# Reading a nanobody interface, swap by swap

The target is a bacterial peptide chain release factor domain-containing protein, possibly a single domain of it: MLEKLAHMERKYLELRDQMMDPDIISDNKRSIQISKDLSGLQTIYDLYQQYKQAHQLKKEAQEMIDTEKDFEMVDMAKEQLKESEARIQDLESKIKVALLPKDPNDEKNIYLEIRPAAGGNEAGLFAAELLRMYLGYAAKK

The starting binder is a nanobody (VHH): DVQLVESGGGLVQPGGSLRLSCAASESSVRLYNLAWYRQGPGEQRELVAVIWPNGKTAYADSVKGRFTISRDNAKNMVYLLMSNLRPEDTAVYYCNRLFSKPWGQGTQVTVSS

Predicted complex (target, then binder):
């Protein structure tokens, strides 16, 4: 599960780095396709960054509860722990929705966006697995 | 990685005030728990104040009511306003992400008559 999000993050970053390559920028067809692929990954990328950050804040709140003796600091950390846990649950729900296609054209675009731009059997296997998941969900609707 | 640089230390008299500044290299600093620590001569480093991304704050007992941590996200700055300073507040003050390493150079605060 988290492996799939990490894979999509790596693909997003690779595509973004390709847009910094002068040879790719000068190739109009290629730069347009990479821009479309980045746009399709943008929501998942943003949600995953927020998810990682919420988990970090939860970890720090827990560490403060475990190590601090000051009651005000511990009470604040307990409040931040609850807020972080609620945020994580909200983000998990948003990530699940963002992985679902909105309409048939989104299914087609998601398939194209999962394909690795740089190529690679491991990235291709993850892309095919995500596509099967999307197609299975869409068939049930 | 965010870089954090402390400044604003100096020599003050007991009962005086001083504002420390912490400049962040990136706007992503607004997403972190940020803290001021201090280390007095021959002492271990101690947590002094914390500010959460939502703006909530907490303080060590030794500084409650005298110190105020604040954040200016537009300027990527964190501040520690120190009031009613005492000789025991003499220390090198560090700004960092909560529970994070490595430490910066810090800024020296000396409270002496």
């Amino acid at each position: 599960m988290l492996e799939k999000l990490a894979h999509m993050e790596r693909k997003y970053l690779e595509l973004r780095d390709q847009m910094m390559d002068p040879d790719i920028i000068s190739d109009n067809k290629r730069s347009i396709q990479i821009s479309k692929d980045l746009s399709g990954l943008q929501t998942i990328y943003d949600l995953y960054q927020q998810y990682k950050q919420a988990h970090q804040l939860k970890k720090e709140a827990q560490e403060m509860i475990d190590t601090e003796k000051d009651f005000e600091m511990v009470d604040m950390a307990k409040e931040q722990l609850k807020e972080s846990e609620a945020r994580i649950q909200d983000l998990e729900s948003k990530i699940k929705v963002a992985l679902l296609p909105k309409d048939p054209n989104d299914e087609k675009n998601i398939y194209l966006e999962i394909r690795p731009a740089a190529g690679g059997n491991e990235a291709g296997l993850f892309a095919a697995e995500l596509l099967r998941m999307y197609l299975g969900y869409a068939a049930k609707k | 990685d965010v870089q954090l640089v402390e400044s604003g230390g100096g020599l003050v008299q007991p009962g005086g005030s001083l504002r420390l500044s912490c400049a962040a290299s990136e706007s992503s600093v607004r997403l972190y728990n940020l803290a001021w620590y201090r280390q007095g001569p021959g002492e271990q480093r101690e947590l002094v104040a914390v500010i959460w991304p939502n703006g909530k704050t907490a303080y060590a007992d030794s500084v409650k009511g005298r110190f105020t941590i604040s954040r200016d996200n537009a300027k990527n700055m964190v501040y520690l306003l120190m009031s009613n300073l005492r000789p025991e507040d003499t220390a090198v003050y560090y700004c960092n992400r909560l529970f994070s390493k490595p430490w910066g150079q810090g800024t020296q605060v000396t409270v002496s008559s």

Residues are numbered sequentially along each chain, not by an antibody scheme. Every structure and outcome here is computed, and no binding has been measured.

The site spans target residues Gln53 to Glu83 and is helical apart from a loop bearing Glu68 and Asp70. It mixes acidic side chains with the hydrophobic Leu57, Met64, Met73 and Met76. At the start, the binder's CDR1 meets target Gln53 and Glu60, its CDR2 reaches Leu57, the methionines, Glu79 and Gln80, and its CDR3 lies against Glu60, Glu63 and Met64. Each design is compared with the parent, meaning the best binder so far.

## Design 1: p.Phe99Gly

The swap p.Phe99Gly is predicted to weaken binding. In the parent, the ring of Phe99 in CDR3 rests on target Glu60, Glu63 and Met64. With glycine, the complex cannot be modelled reliably. Glycine removes the side chain and loosens the backbone, and either effect could be responsible. The parent stays.

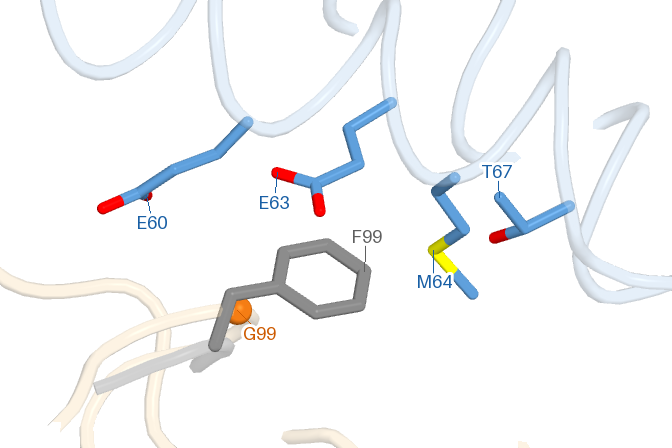
The p.Phe99Gly swap beside target Glu60, Glu63, Met64 and Thr67, with the old side chain in gray, the new residue in orange and the target's residues in blue. The close-ups each come from a single predicted structure, whose polar contacts are dashed; a bond that most other predictions lack is treated as absent in the text.

## Design 2: p.Trp52Thr/p.Asn54His/p.Arg97Asn

Together, p.Trp52Thr/p.Asn54His/p.Arg97Asn are predicted to diminish binding. Trp52 in CDR2 normally lies against target Met64, Met76 and Gln80, and hydrogen bonds to that glutamine. Its neighbor Asn54 only grazes target Gln80 and Glu83, while Arg97 in CDR3 brushes Gln56 and Glu60.

No dependable arrangement emerges for the variant. Losing the large indole ring is the likeliest cause, but this design cannot separate the swaps. None is kept.

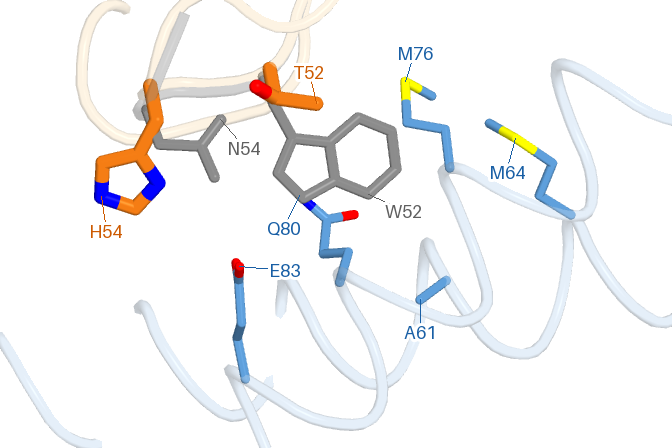
The p.Trp52Thr and p.Asn54His swaps with target Ala61, Met64, Met76, Gln80 and Glu83.

## Design 3: p.Tyr59Arg

With p.Tyr59Arg, the nanobody is predicted to bind far more tightly. Tyr59 in CDR2 hardly reaches target Asp70 and Met73. Arg59 forms a salt bridge and a backbone hydrogen bond with target Glu72.

Elsewhere, binder Asp61 settles against target Asp70 and hydrogen bonds to the backbone of Phe71, and binder Trp52 gains contact with Ala77. Framework Lys64 gives up its salt bridges to target Asp70 and Glu72. A long, positive side chain suits this acidic corner and seems to seat the surrounding residues better too. This design becomes the parent.

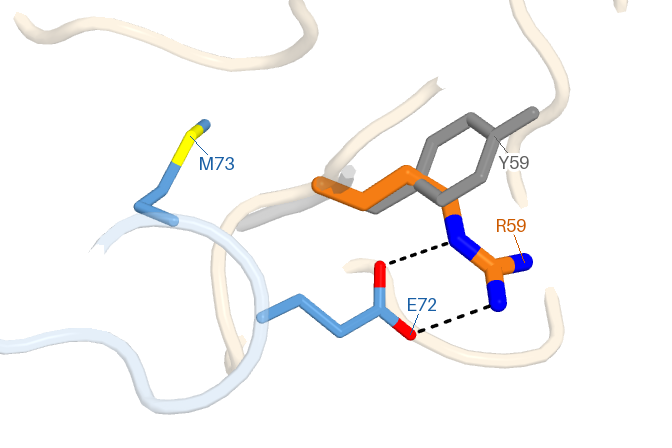
The p.Tyr59Arg swap near target Glu72 and Met73.

## Design 4: p.Asn33Leu

The swap p.Asn33Leu is predicted to weaken binding severely. In the current parent, Asn33 of CDR1 hydrogen bonds to target Glu60 and Gln80. Leucine is similar in size but cannot form side-chain hydrogen bonds, and the model finds no convincing placement for this binder. The position probably needs a polar group to satisfy those target residues. Asn33 stays.

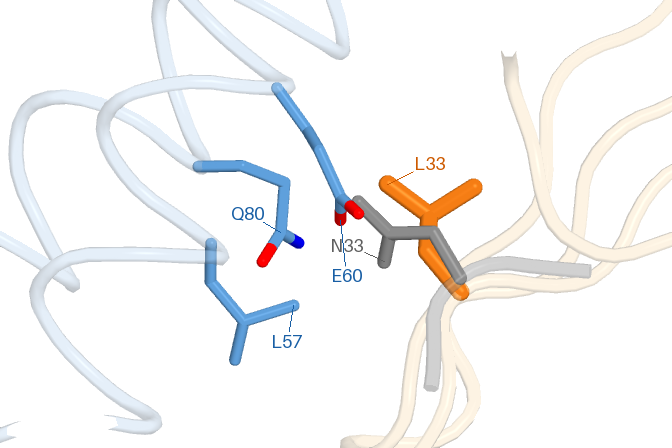
The p.Asn33Leu swap among target Leu57, Glu60 and Gln80.

## Design 5: p.Lys56Arg

Predicted binding is essentially unchanged by p.Lys56Arg. At this CDR2 position, lysine and arginine both lie on target Met76 and form salt bridges with Glu79 and Glu83. Binder Trp52 loses its contact with Ala77, at no evident cost. Either long, positive side chain appears to serve, and the parent keeps lysine.

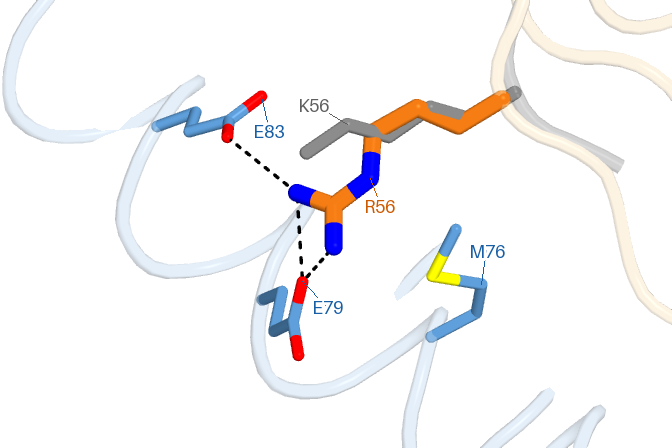
The p.Lys56Arg swap beside target Met76, Glu79 and Glu83.

## Design 6: p.Asn54Arg

The p.Asn54Arg variant is predicted to bind about as well as the parent. Asn54 in CDR2 hydrogen bonds to target Glu83 in the parent, whereas Arg54 finds no lasting partner. Binder Lys56 also loses its salt bridge to Glu83. Contacts with that glutamate therefore look dispensable, and placing a positive charge near an acid does not guarantee a pairing. The swap is not kept.

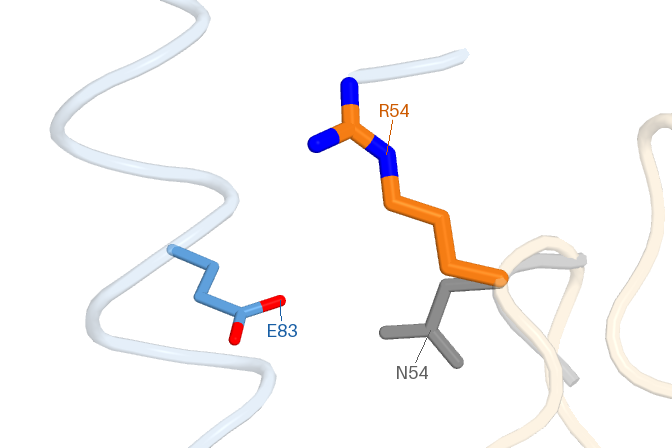
The p.Asn54Arg swap near target Glu83.

## Design 7: p.Phe99Tyr

The swap p.Phe99Tyr is predicted to boost binding. Tyrosine preserves the CDR3 ring's packing against target Glu60, Glu63 and Met64 and adds a hydrogen bond to Glu68 in the target loop. That bond, presumably made by the new hydroxyl, is the likely source of the gain, which comes even though binder Trp52 loses touch with Ala77. Tyr99 joins Arg59 in the new parent.

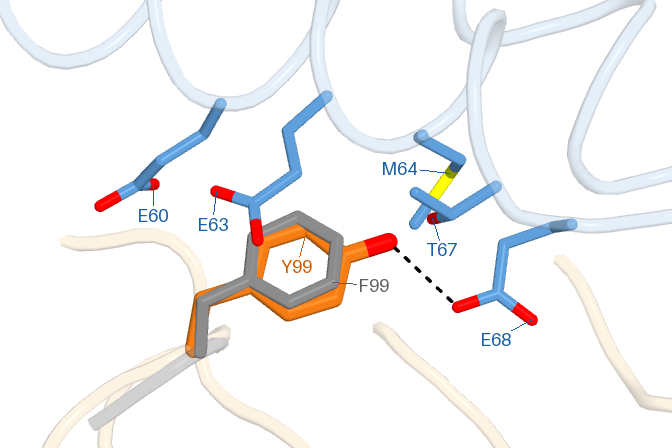
The p.Phe99Tyr swap with target Glu60, Glu63, Met64, Thr67 and Glu68.

## Design 8: p.Thr57Ile

No real shift in predicted binding follows p.Thr57Ile. Thr57 in CDR2 skims target Met76, and isoleucine only skims Met76 and Glu72. Binder Lys64 regains its salt bridge to Glu72, while Trp52 loses its hydrogen bond to Gln80. The extra hydrophobic bulk seems to have little to press against here, and the parent stands.

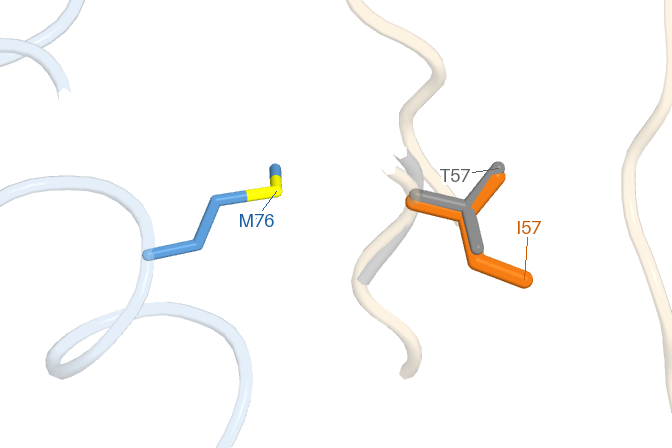
The p.Thr57Ile swap near target Met76, with the old binder superimposed on the new pose.

## Design 9: p.Leu98Val

The swap p.Leu98Val is predicted to leave binding much as it is. Leu98 in CDR3 packs against target Glu60 and Met64, which the shorter valine only just reaches. Binder Trp52 loses its hydrogen bond to Gln80, and binder Lys64 its packing on Glu72. A smaller hydrophobic residue is apparently tolerated but offers no advantage, so leucine remains.

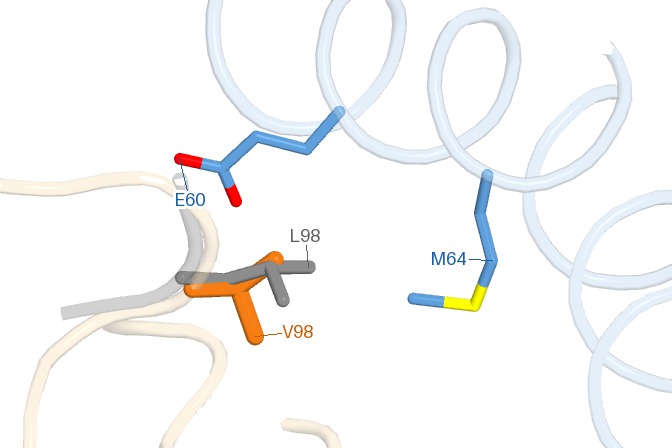
The p.Leu98Val swap beside target Glu60 and Met64.

## Design 10: p.Ala58Glu

With p.Ala58Glu, the binder is predicted to bind more weakly. Ala58 in CDR2 sits against target Glu72, Met73 and Met76. Glutamate keeps these contacts but brings a negative charge close to Glu72. Binder Arg59 loses its backbone hydrogen bond to Glu72, and Asp61 loses its bond to the Phe71 backbone.

Repulsion and added bulk plausibly disturb the arrangement gained in design 3, and a restored salt bridge from binder Lys64 to Glu72 does not make up for it. Alanine is retained.

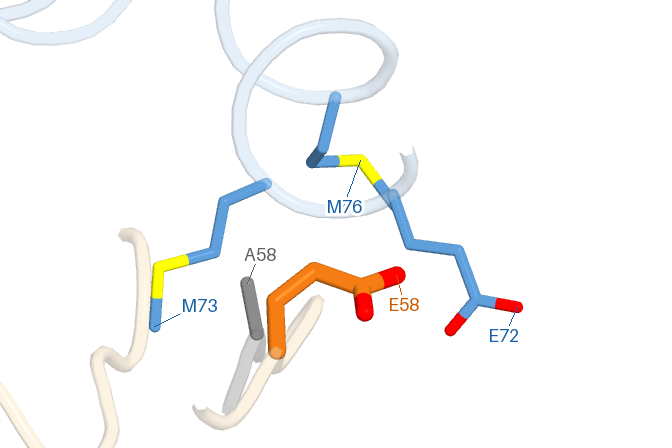
The p.Ala58Glu swap against target Glu72, Met73 and Met76.

## Design 11: p.Val29Ile/p.Pro53Val/p.Asn54Asp

The combination p.Val29Ile/p.Pro53Val/p.Asn54Asp is predicted to strengthen binding. Position 29 in CDR1 has no stable contact with the target before or after. In CDR2, Val53 rests on target Leu57 as proline did. Asp54 turns a glancing contact with target Gln80 into a hydrogen bond, although it sits near the like-charged Glu83. Binder Trp52 also gains packing on target Ala61.

The new bond could help, as could a loop freed from proline's constraint, but no single swap can be credited. All three pass into the new parent.

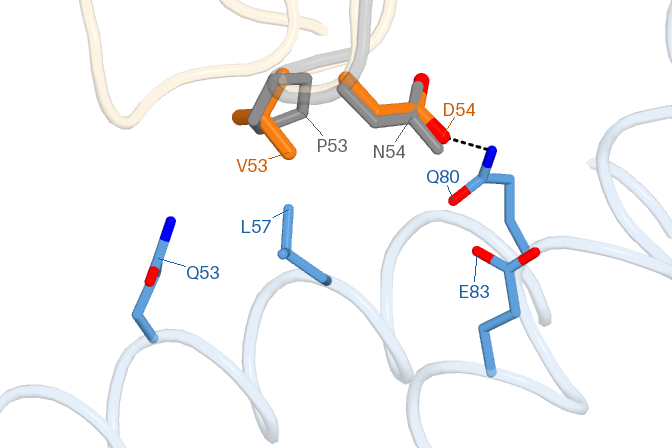
The p.Asn54Asp and p.Pro53Val swaps with target Gln53, Leu57, Gln80 and Glu83.

## Design 12: p.Val53Pro/p.Arg59Tyr/p.Tyr99Phe

Making p.Val53Pro/p.Arg59Tyr/p.Tyr99Phe together is predicted to diminish binding sharply. Each swap restores a starting residue. In the parent, Val53 touches target Leu57, Arg59 pairs with Glu72, and Tyr99 hydrogen bonds to Glu68 while covering Glu60, Glu63 and Met64.

The variant yields no trustworthy complex. Losing the arginine's charge and the tyrosine's hydroxyl fits the lessons of designs 3 and 7, though each swap's share is unknown. The parent is unchanged.

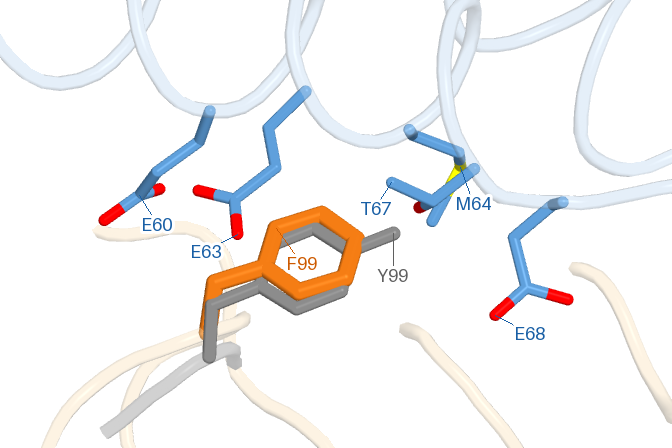
The p.Tyr99Phe swap with target Glu60, Glu63, Met64, Thr67 and Glu68.

## Design 13: p.Leu98Ser

The p.Leu98Ser variant is predicted to bind much more weakly. Serine keeps the CDR3 contact with target Glu60 but loses leucine's contact with Met64. Binder Trp52 picks up packing on Glu60, and Leu31 stops packing on target Gln53. Since valine is tolerated here with only light contact, the position seems to need some hydrophobic bulk beside Met64 more than a close fit. Leu98 stays.

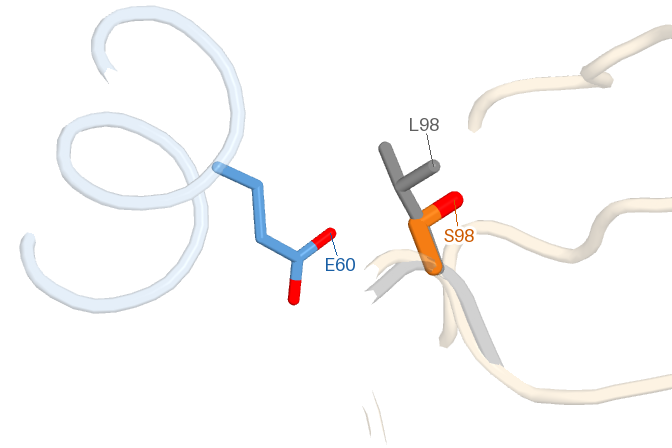
The p.Leu98Ser swap beside target Glu60, with the old binder superimposed on the new pose.

## Design 14: p.Val53Met

The swap p.Val53Met makes little difference to predicted binding. Methionine lies on target Leu57, as valine and proline do at this CDR2 position, while binder Leu31 loses its packing on target Gln53. Leu57 appears to accept nonpolar partners of different shapes, with no reward for extra length. Valine is kept.

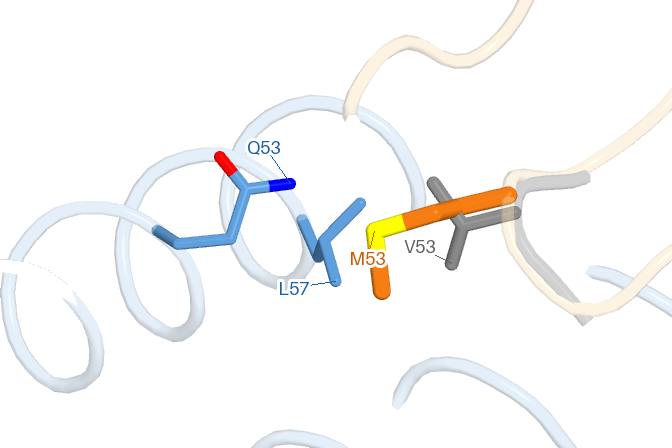
The p.Val53Met swap near target Gln53 and Leu57.

## Design 15: p.Leu31Phe

Predicted binding holds steady with p.Leu31Phe. Leu31 in CDR1 both packs on target Gln53 and makes a backbone hydrogen bond to it. Phenylalanine keeps the bond and loses the packing, which suggests that the side-chain contact contributes little. The parent is retained.

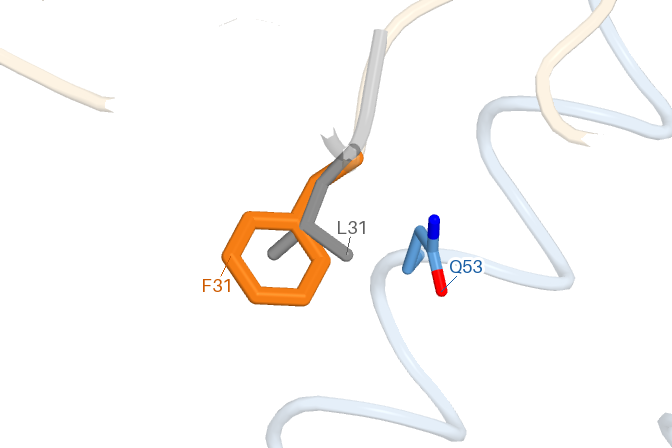
The p.Leu31Phe swap beside target Gln53.

## The resulting binder

The best binder overall is design 11, which differs from the start by p.Val29Ile/p.Pro53Val/p.Asn54Asp/p.Tyr59Arg/p.Phe99Tyr. Its interface is modelled with confidence, and it is predicted to bind far more tightly than the starting nanobody.

Its sequence is: DVQLVESGGGLVQPGGSLRLSCAASESSIRLYNLAWYRQGPGEQRELVAVIWVDGKTARADSVKGRFTISRDNAKNMVYLLMSNLRPEDTAVYYCNRLYSKPWGQGTQVTVSS

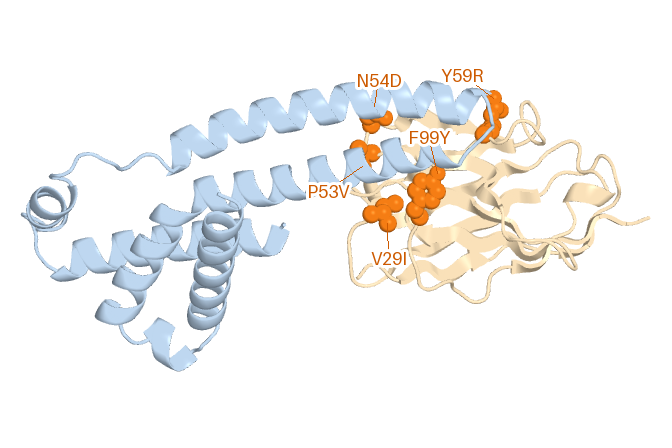
The whole final complex, with the target in pale blue, the binder in pale orange and the side chains that differ from the start as orange spheres.

## What this target wants

The predictions favor hydrophobic cover for the target's methionines, bordered by well-placed polar groups. Binder Trp52 spans target Met64 and Met76, though it is never swapped alone. Position 98 does best with a hydrophobic side chain such as leucine or valine, and position 99 with tyrosine, whose ring covers Met64 while its hydroxyl can reach Glu68.

Among polar contacts, the models most clearly favor arginine at binder position 59, paired with target Glu72. They also support asparagine at 33 facing Glu60, and accept lysine or arginine at 56 facing Glu79 and Glu83. Valine or methionine serves at 53, and positions 31, 54 and 57 tolerate the single swaps tried.

The predictions argue against glycine at binder position 99, serine at 98, leucine at 33, and glutamate in place of the small, neutral Ala58. Charge has to be judged locally: an acid at 58 beside target Glu72 is predicted to weaken binding, yet the best design carries Asp54 near target Glu83.